Client: The target is the ubiquitin-like protease family profile domain-containing protein from Valvatida, possibly one domain of it: MDSEQVQYALLHDKYSRRYFEGVYPVNGLPQERVPWPSAFVITARSVPSFGMNHWVAVYITPYGEGEVFDSLGKPPKHPMLQEFLRNNTIRTVYNRLRIQGDYSEVCGHHVLFFLLQRCRGFHPEYIVRNFCPDRKLNDAFVECFARPLLIPPVNSPLL

The starting minibinder is: MDFFERLLEELLGADNPEDIIDAFEEAIEELKKAIKSSKKPTSKEVKKLKKMLKQLKDFYYDYFQ

Predicted starting complex, target first:
């Protein structure tokens, strides 16, 4: 799964397209103030994961609370992500529960699922807690969930 | 064989919402049969699979309108 596929799915959903601002590398996050509410997919190179990018989601509520979702349950530590959050939110929260399995490359699928649910109004804690303790099943679920949404970008000149 | 491993194999081969839903329904029915001899009518795993299935159905119904 790549950034174009994730962008396609989020823009074709009537709820997430209202708030979705784009897929951004962490070093290319917007410098201008972003709207509230808004949604972001953020990619950072995970070293030494041999070219695998780590993906996180950010949803900013109408009240300016930044919600950082990381399927690995890690806090947002990248300095440029921290600066973005500081500039565009009044405070941030993040999930502490890891739901992704070991050695899986499905963080983008998890991020897509989270934003599709969050933009429908489901609370972030509810979305995360509905996953199974079996992390292999969680990975299979988000991968299969996303598959019908990831139409190849054939004849998409803007992508 | 492990029910989750069988479900994983079917999901990896499914390309459309109907096949994905069928794979979950089939796995839930298999798990229910395996649990019939258990002390509880519904295990935590069956409850989670049912919740995941509901999330899938609700989302696909809305998204593909």
């Amino acid at each position: 799964m790549d950034s174009e596929q994730v962008q396609y799915a989020l823009l074709h959903d009537k709820y997430s397209r209202r708030y979705f601002e784009g897929v951004y590398p962490v070093n290319g996050l917007p410098q201008e103030r972003v709207p509230w509410p808004s949604a972001f997919v953020i990619t950072a190179r995970s070293v030494p994961s041999f070219g695998m990018n780590h993906w996180v989601a950010v949803y900013i509520t109408p009240y300016g609370e930044g919600e950082v979702f990381d399927s690995l349950g890690k806090p947002p530590k990248h300095p440029m992500l921290q600066e973005f959050l500081r500039n565009n939110t009044i405070r941030t929260v993040y999930n502490r529960l890891r739901i992704q399995g070991d050695y899986s490359e499905v963080c983008g699928h998890h991020v897509l699922f989270f934003l599709l649910q969050r933009c429908r109004g489901f609370h972030p804690e509810y979305i995360v807690r509905n996953f199974c303790p079996d992390r292999k099943l969680n990975d299979a679920f988000v991968e299969c969930f996303a598959r019908p949404l990831l139409i190849p970008p054939v004849n998409s000149p803007l992508l | 064989m492990d029910f989750f491993e069988r479900l994983l194999e079917e999901l990896l081969g499914a390309d459309n919402p109907e096949d994905i839903i069928d794979a979950f329904e089939e796995a839930i029915e298999e798990l229910k049969k395996a649990i019939k001899s258990s002390k509880k009518p519904t295990s935590k795993e069956v409850k989670k699979l049912k919740k995941m299935l509901k999330q899938l159905k609700d989302f696909y119904y809305d998204y593909f309108q």

All structures and binding effects here are computed rather than measured.

The first design carries p.Leu11Val and p.Phe59Ser. Binder Leu11, in helix 1, touches target Ala140, Cys144 and Arg147; binder Phe59, in helix 3, lies against target Leu116, Arg120, Phe145 and Leu149. True or false: these mutations cost binding.

Consultant: True, predicted binding falls sharply, and no reliable pose emerges. Both side chains shrink, probably sacrificing hydrophobic packing.

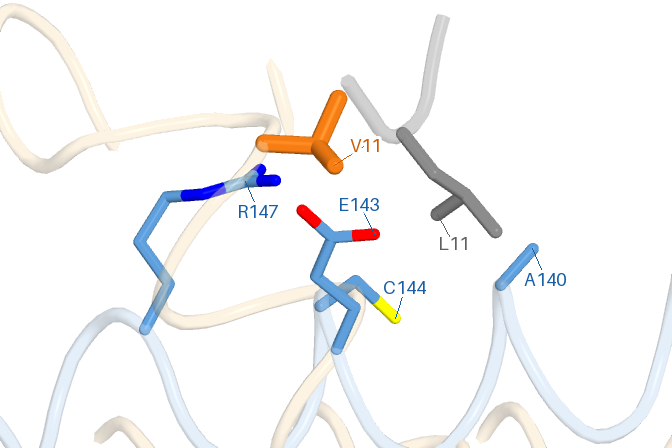
Binder p.Leu11Val, overlaid on the earlier pose, with the old side chain gray, the new orange, and target Ala140, Cys144 and Arg147 blue. These views use one predicted model apiece and draw its polar contacts as dashes; the text counts only contacts that most of the models share.

Client: In helix 3, binder Lys51 grazes target Asn130, and Met52 rests on target Phe141. Sort p.Lys51Arg with p.Met52Phe: stronger, weaker or no change?

Consultant: Essentially no predicted change. The arginine brushes target Tyr126, while the larger ring reaches target Phe113, Asn130 and Phe141 without evident benefit.

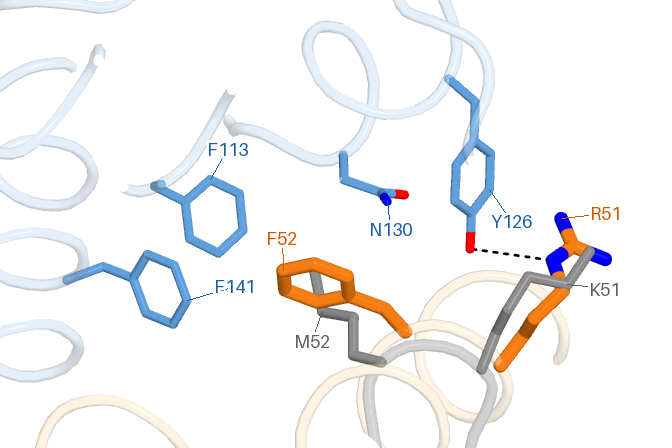
Binder p.Met52Phe and p.Lys51Arg with target Phe113, Tyr126, Asn130 and Phe141.

Client: Binder Gln55 skims target Phe113 and Asn130. Binder Tyr60 contacts target Phe145 and Pro148, hydrogen-bonding to the former's backbone. Does p.Gln55His with p.Tyr60Met gain affinity?

Consultant: No, predicted affinity drops, and the pose is uncertain. Losing the tyrosine ring may matter, though neither mutation is isolated.

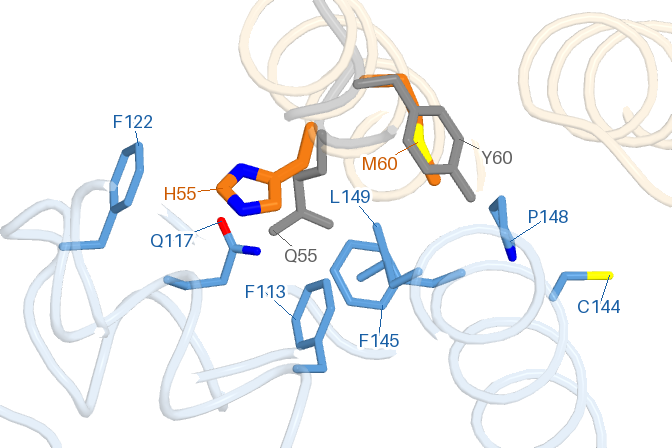
Binder p.Gln55His and p.Tyr60Met with target Phe113, Phe145 and Pro148.

Client: Binder Phe4, in a loop, touches target Leu137; Tyr63, in helix 3, meets target Ala9, His12, Asp13 and Leu149. Would p.Phe4Leu with p.Tyr63Lys strengthen binding?

Consultant: No, modelled binding stays about the same. The leucine has no stable partner, but the lysine keeps target His12 and Leu149 and forms a salt bridge with Asp13, perhaps compensating.

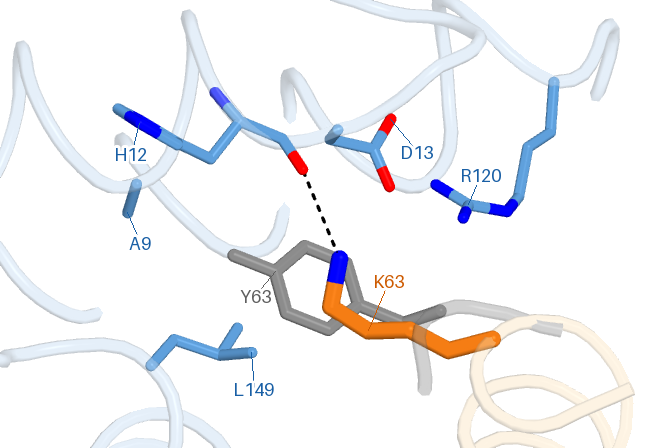
Binder p.Tyr63Lys with target His12, Asp13 and Leu149.

Client: In helix 3, binder Leu56 sits against target Phe141 and Phe145, and Phe64 against target Pro148 and Leu149. How does p.Leu56Asn with p.Phe64Ile compare with the running best?

Consultant: It is predicted to bind far more weakly, with no dependable placement. A polar amide probably suits those two aromatic rings poorly, though the isoleucine may contribute.

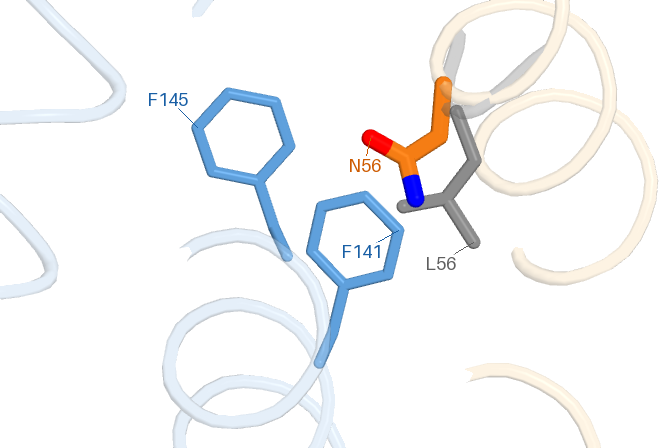
Binder p.Leu56Asn with target Phe141 and Phe145.

Client: Take p.Met52Phe with p.Tyr60Phe, replacing the binder's partners for target Phe141 and for Phe145 and Pro148, respectively. True or false: binding suffers.

Consultant: False; predicted binding is retained, in a shifted pose. Binder Phe52 again reaches target Phe113, Asn130 and Phe141, while Phe60 contacts target Phe145 and Leu149. The tyrosine's hydrogen bond seems dispensable here.

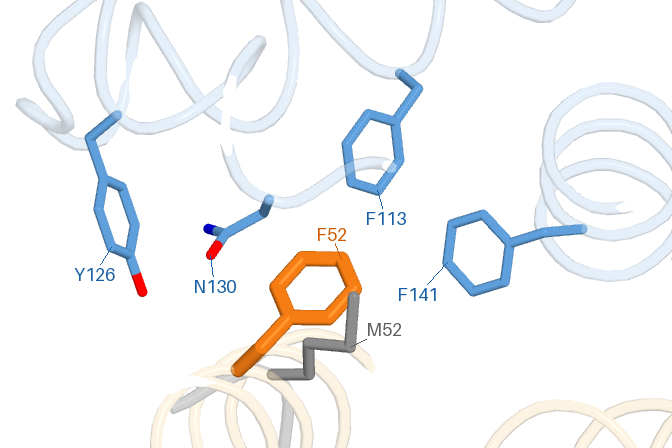
Binder p.Met52Phe with target Phe113, Asn130 and Phe141.

Client: Binder Leu56 and Phe59 share target Phe145. Where does p.Leu56Phe with p.Phe59Met belong: stronger, weaker or unchanged?

Consultant: Much weaker, by prediction, and without a trustworthy pose. Both replacements are hydrophobic, so shape probably matters too.

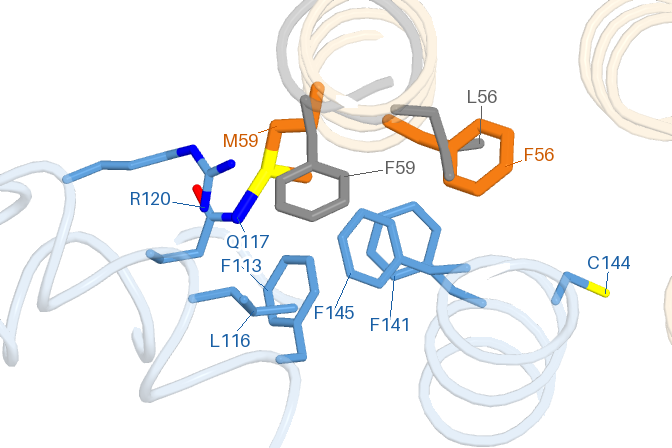
Binder p.Phe59Met and p.Leu56Phe with target Leu116, Phe141 and Phe145.

Client: Binder Asp62 forms salt bridges with target Lys14 and Arg120, Gln55 grazes target Phe113, and Tyr63 covers target His12, Asp13 and Leu149. Do p.Gln55Tyr, p.Asp62Asn and p.Tyr63Ala together gain affinity?

Consultant: No, computed affinity falls steeply, leaving no clear pose. Neutralizing the aspartate and trimming its neighbour plausibly removes both charge pairing and packing.

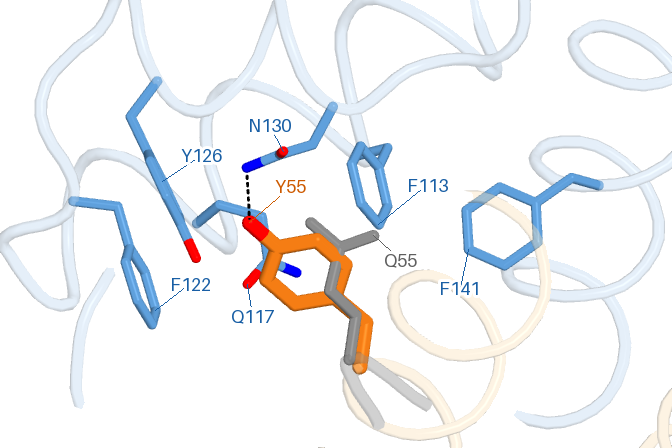
Binder p.Gln55Tyr with target Phe113, Phe122 and Asn130.

Client: Binder Phe59 and Asp62 both meet target Arg120, and Tyr63 touches target Leu149. With p.Phe59Tyr, p.Asp62Asn and p.Tyr63Trp, would binding strengthen?

Consultant: No, it is expected to weaken greatly, and placement is unreliable. Lost salt bridges are again a candidate, as is crowding by the larger aromatics.

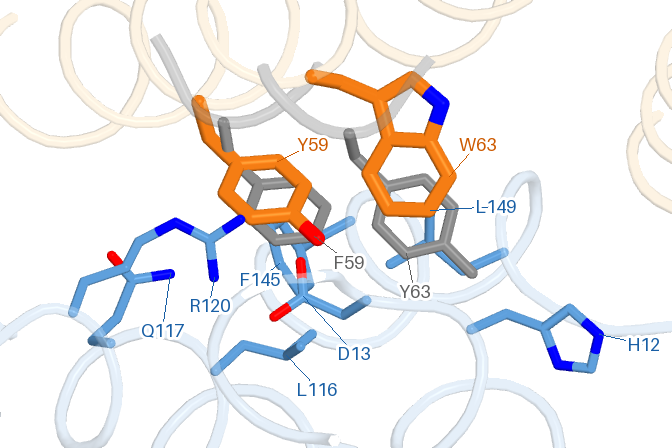
Binder p.Phe59Tyr and p.Tyr63Trp with target Asp13, Arg120 and Leu149.

Client: Binder Ile20, in helix 2, contacts target Cys144 and Pro148; Phe59 occupies the patch around target Phe145. Describe p.Ile20Trp with p.Phe59Arg against the running best.

Consultant: Modelled binding is far weaker, with no convincing pose. Tryptophan may be too bulky, and arginine brings charge to a largely hydrophobic patch beside positive target Arg120.

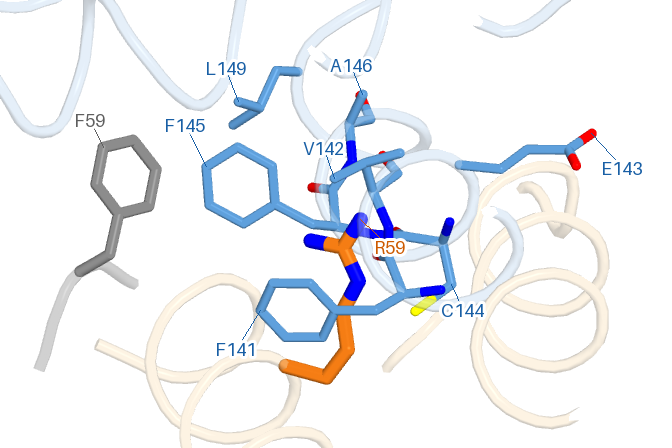
Binder p.Phe59Arg, overlaid on the earlier pose, with target Phe141, Phe145 and Leu149.

Client: Binder Leu56 and Tyr60 both lean on target Phe145. True or false: p.Leu56Phe with p.Tyr60Asp costs binding.

Consultant: True, the predicted loss is large, and the pose is unresolved. Burying a carboxylate there is probably costly, and p.Leu56Phe again falls under suspicion.

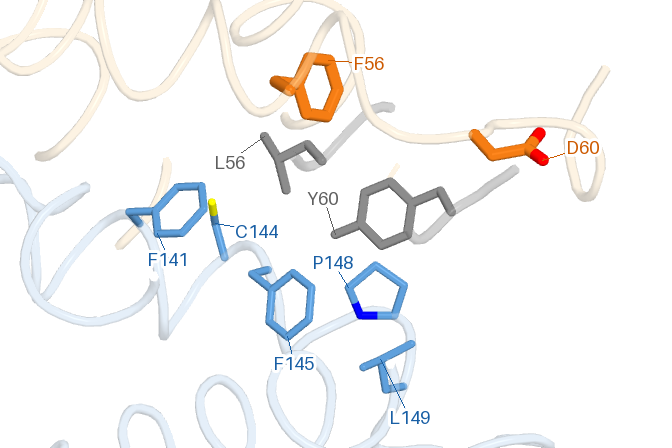
Binder p.Tyr60Asp and p.Leu56Phe, overlaid on the earlier pose, with target Phe141, Phe145 and Pro148.

Client: The backbone of binder loop residue Ala14 hydrogen-bonds to target Arg147, and Met52 touches target Phe141. Is p.Ala14Glu with p.Met52Val stronger, weaker or unchanged?

Consultant: About unchanged in the predictions. The glutamate makes no lasting contact and the valine meets target Asn130. A new salt bridge from binder Asp15 to target Arg147 may offset the losses.

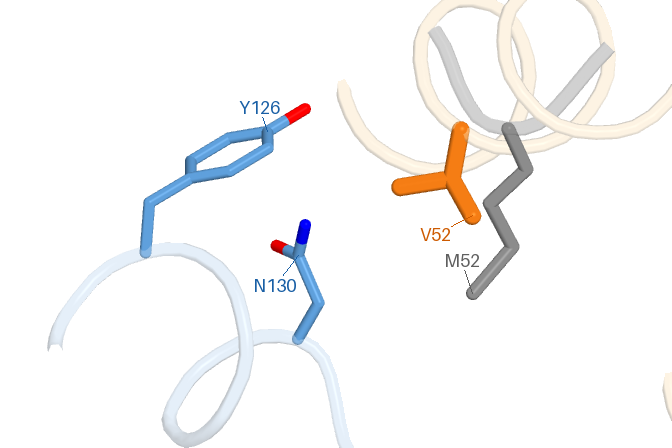
Binder p.Met52Val with target Tyr126 and Asn130.

Client: Binder Leu12 and Gly13, in helix 1, skim target Arg147. Binder Lys48, in helix 3, touches target Cys132 and hydrogen-bonds to target Arg129's backbone. Do p.Leu12Ala, p.Gly13Glu and p.Lys48His gain affinity?

Consultant: Yes, predicted affinity improves, and this replaces the starting design as the running best. The histidine lies against target Cys132 and Pro133, while the other two still only graze target Arg147. Ring packing or the glutamate's attraction to that arginine could help.

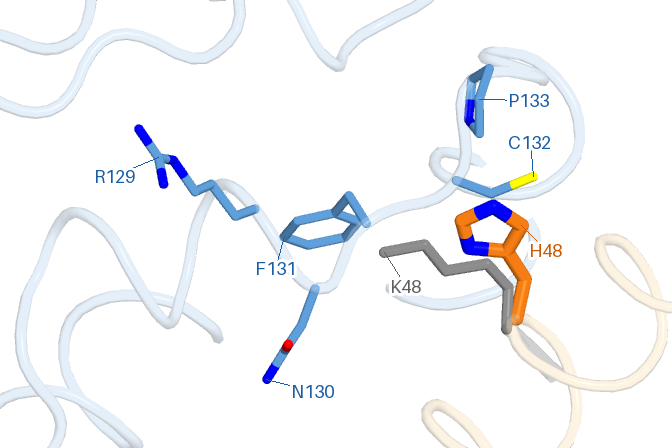
Binder p.Lys48His with target Arg129, Cys132 and Pro133.

Client: Binder loop residue Asp2 has no stable target partner, and Lys51 brushes target Asn130. Would adding p.Asp2Glu and p.Lys51Arg strengthen binding?

Consultant: Yes, modelled binding strengthens, and both carry forward. The glutamate stays unengaged, while the arginine rests on target Asn130, hydrogen-bonding to its side chain and backbone. That may explain the gain, but context seems important: alongside p.Met52Phe, it makes no such bonds and brings no gain.

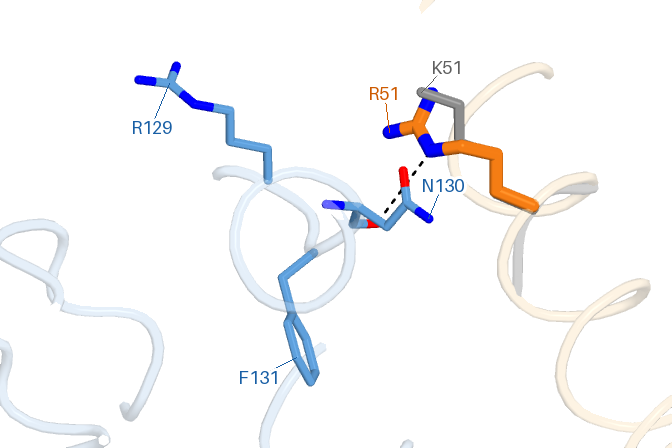
Binder p.Lys51Arg with target Arg129, Asn130 and Phe131.

Client: Binder Phe4 now touches target Asp134 and Leu137, and Leu8, in helix 1, touches target Lys136 and Leu137. How does p.Phe4Tyr with p.Leu8Phe compare?

Consultant: It is predicted to bind more tightly and becomes the running best. Both positions keep their partners, and binder Phe8 adds target Ala140, suggesting fuller coverage of that helix.

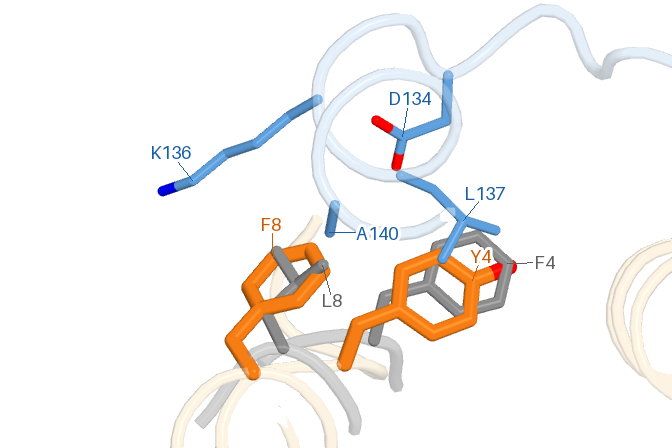
Binder p.Leu8Phe and p.Phe4Tyr with target Asp134, Lys136, Leu137 and Ala140.

Client: In a binder loop, Asp15 contacts target Arg147 and Asn16 grazes target Pro148; binder Tyr63 meets target Asp13 and Leu149. True or false: p.Asp15Ser, p.Asn16Leu and p.Tyr63Phe cost binding.

Consultant: True, computed binding drops heavily. The phenylalanine keeps both partners, but the loop residues disengage, the pose shifts and binder Tyr4 loses its contacts. Removing negative charge beside target Arg147 may contribute.

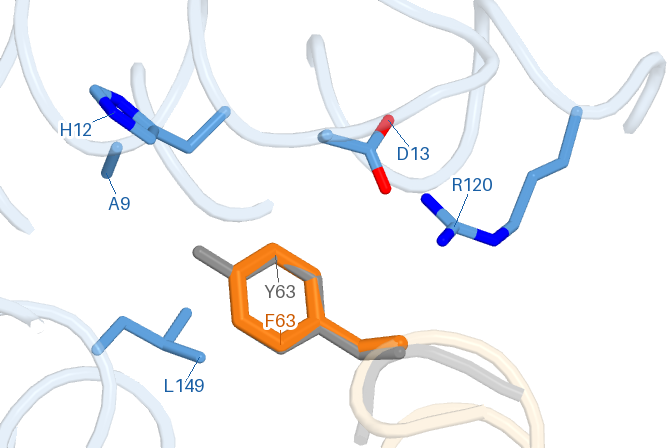
Binder p.Tyr63Phe with target Asp13 and Leu149.

Client: Binder Glu5, in helix 1, lacks a consistent target contact; Met52 lies on target Leu137 and Phe141. Sort p.Glu5Ile with p.Met52Leu: stronger, weaker or unchanged?

Consultant: Far weaker, as modelled. The isoleucine finds no partner, and the leucine meets target Asn130, Phe131 and Phe141. These contacts do not explain so large a loss.

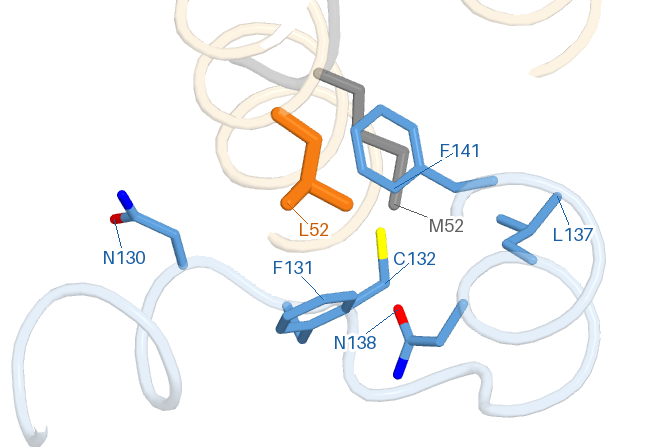
Binder p.Met52Leu with target Asn130, Phe131, Leu137 and Phe141.

Client: Binder Leu49 and Met52, in helix 3, share target Leu137. Is p.Leu49Val with p.Met52Leu a gain-of-affinity pair?

Consultant: No, predicted affinity is greatly reduced. The valine scarcely reaches target Leu137, while the leucine contacts target Phe131, Leu137 and Phe141. The recurring p.Met52Leu is suspect, though never isolated, and earlier designs tolerate phenylalanine or valine there.

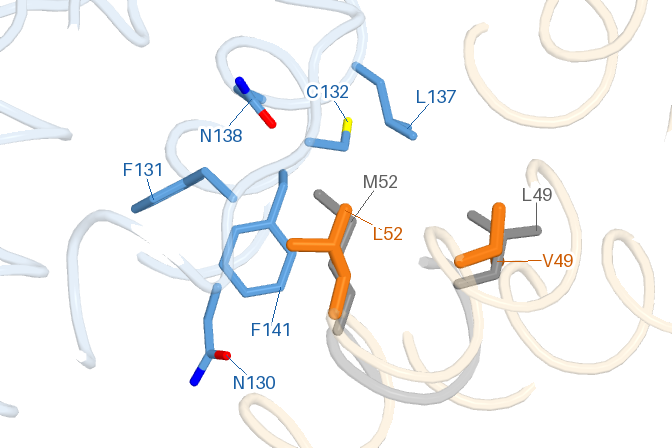
Binder p.Met52Leu and p.Leu49Val with target Phe131, Leu137 and Phe141.

Client: Binder Tyr4 touches target Asp134 and Leu137; Phe24, in helix 2, target Phe141; and Tyr60, target Phe145 and Pro148. Would p.Tyr4Phe, p.Phe24Leu and p.Tyr60Leu strengthen binding?

Consultant: No, it is predicted to weaken severely. Binder Phe4 only grazes target Leu137, binder Leu24 disengages, and binder Leu60 keeps just target Pro148. Lost packing against target Phe141 and Phe145 is a plausible cause.

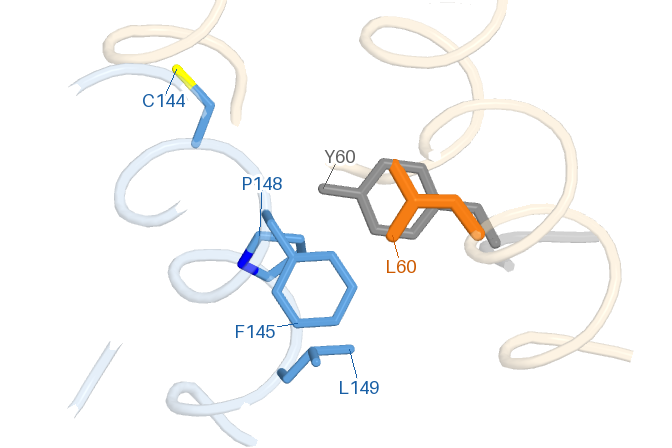
Binder p.Tyr60Leu with target Phe145 and Pro148.

Client: Which design is best overall?

Consultant: The one combining p.Asp2Glu, p.Phe4Tyr, p.Leu8Phe, p.Leu12Ala, p.Gly13Glu, p.Lys48His and p.Lys51Arg. Its predicted binding is far better than the starting design's, with a confidently modelled interface: MEFYERLFEELAEADNPEDIIDAFEEAIEELKKAIKSSKKPTSKEVKHLKRMLKQLKDFYYDYFQ

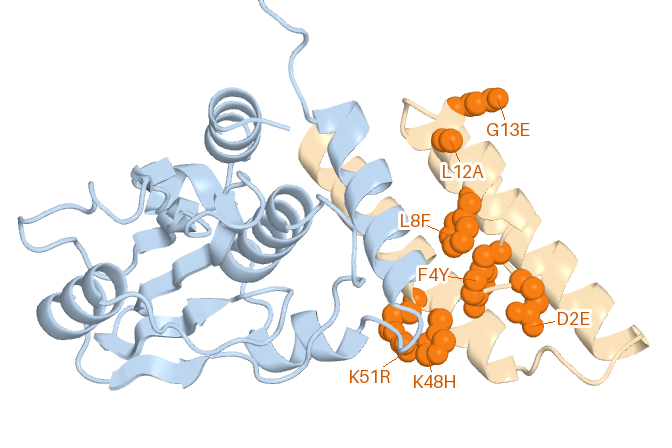
The final complex, with the target pale blue, the binder pale orange and side chains that differ from the start as orange spheres.

Client: What does this target want from a binder?

Consultant: The predictions favor a closely fitted hydrophobic centre over target Phe141, Phe145, Pro148 and Leu149: binder Leu56, Phe59 and an aromatic ring at 60, supported by Ile20, Phe24 and Phe64. They also favor keeping binder Asp62 beside target Lys14 and Arg120, and binder Asp15 near target Arg147.

The predicted gains come around that centre, with aromatics at binder 4 and 8 over target Leu137, histidine at 48 against target Cys132 and Pro133, and arginine at 51 bonding to target Asn130. Binder positions 52 and 63 tolerate some variety. Because mutations come in groups, each preference is an inference, but the predictions argue against shrinking, charging or reshaping the central side chains, neutralizing binder Asp62, or placing leucine at 52.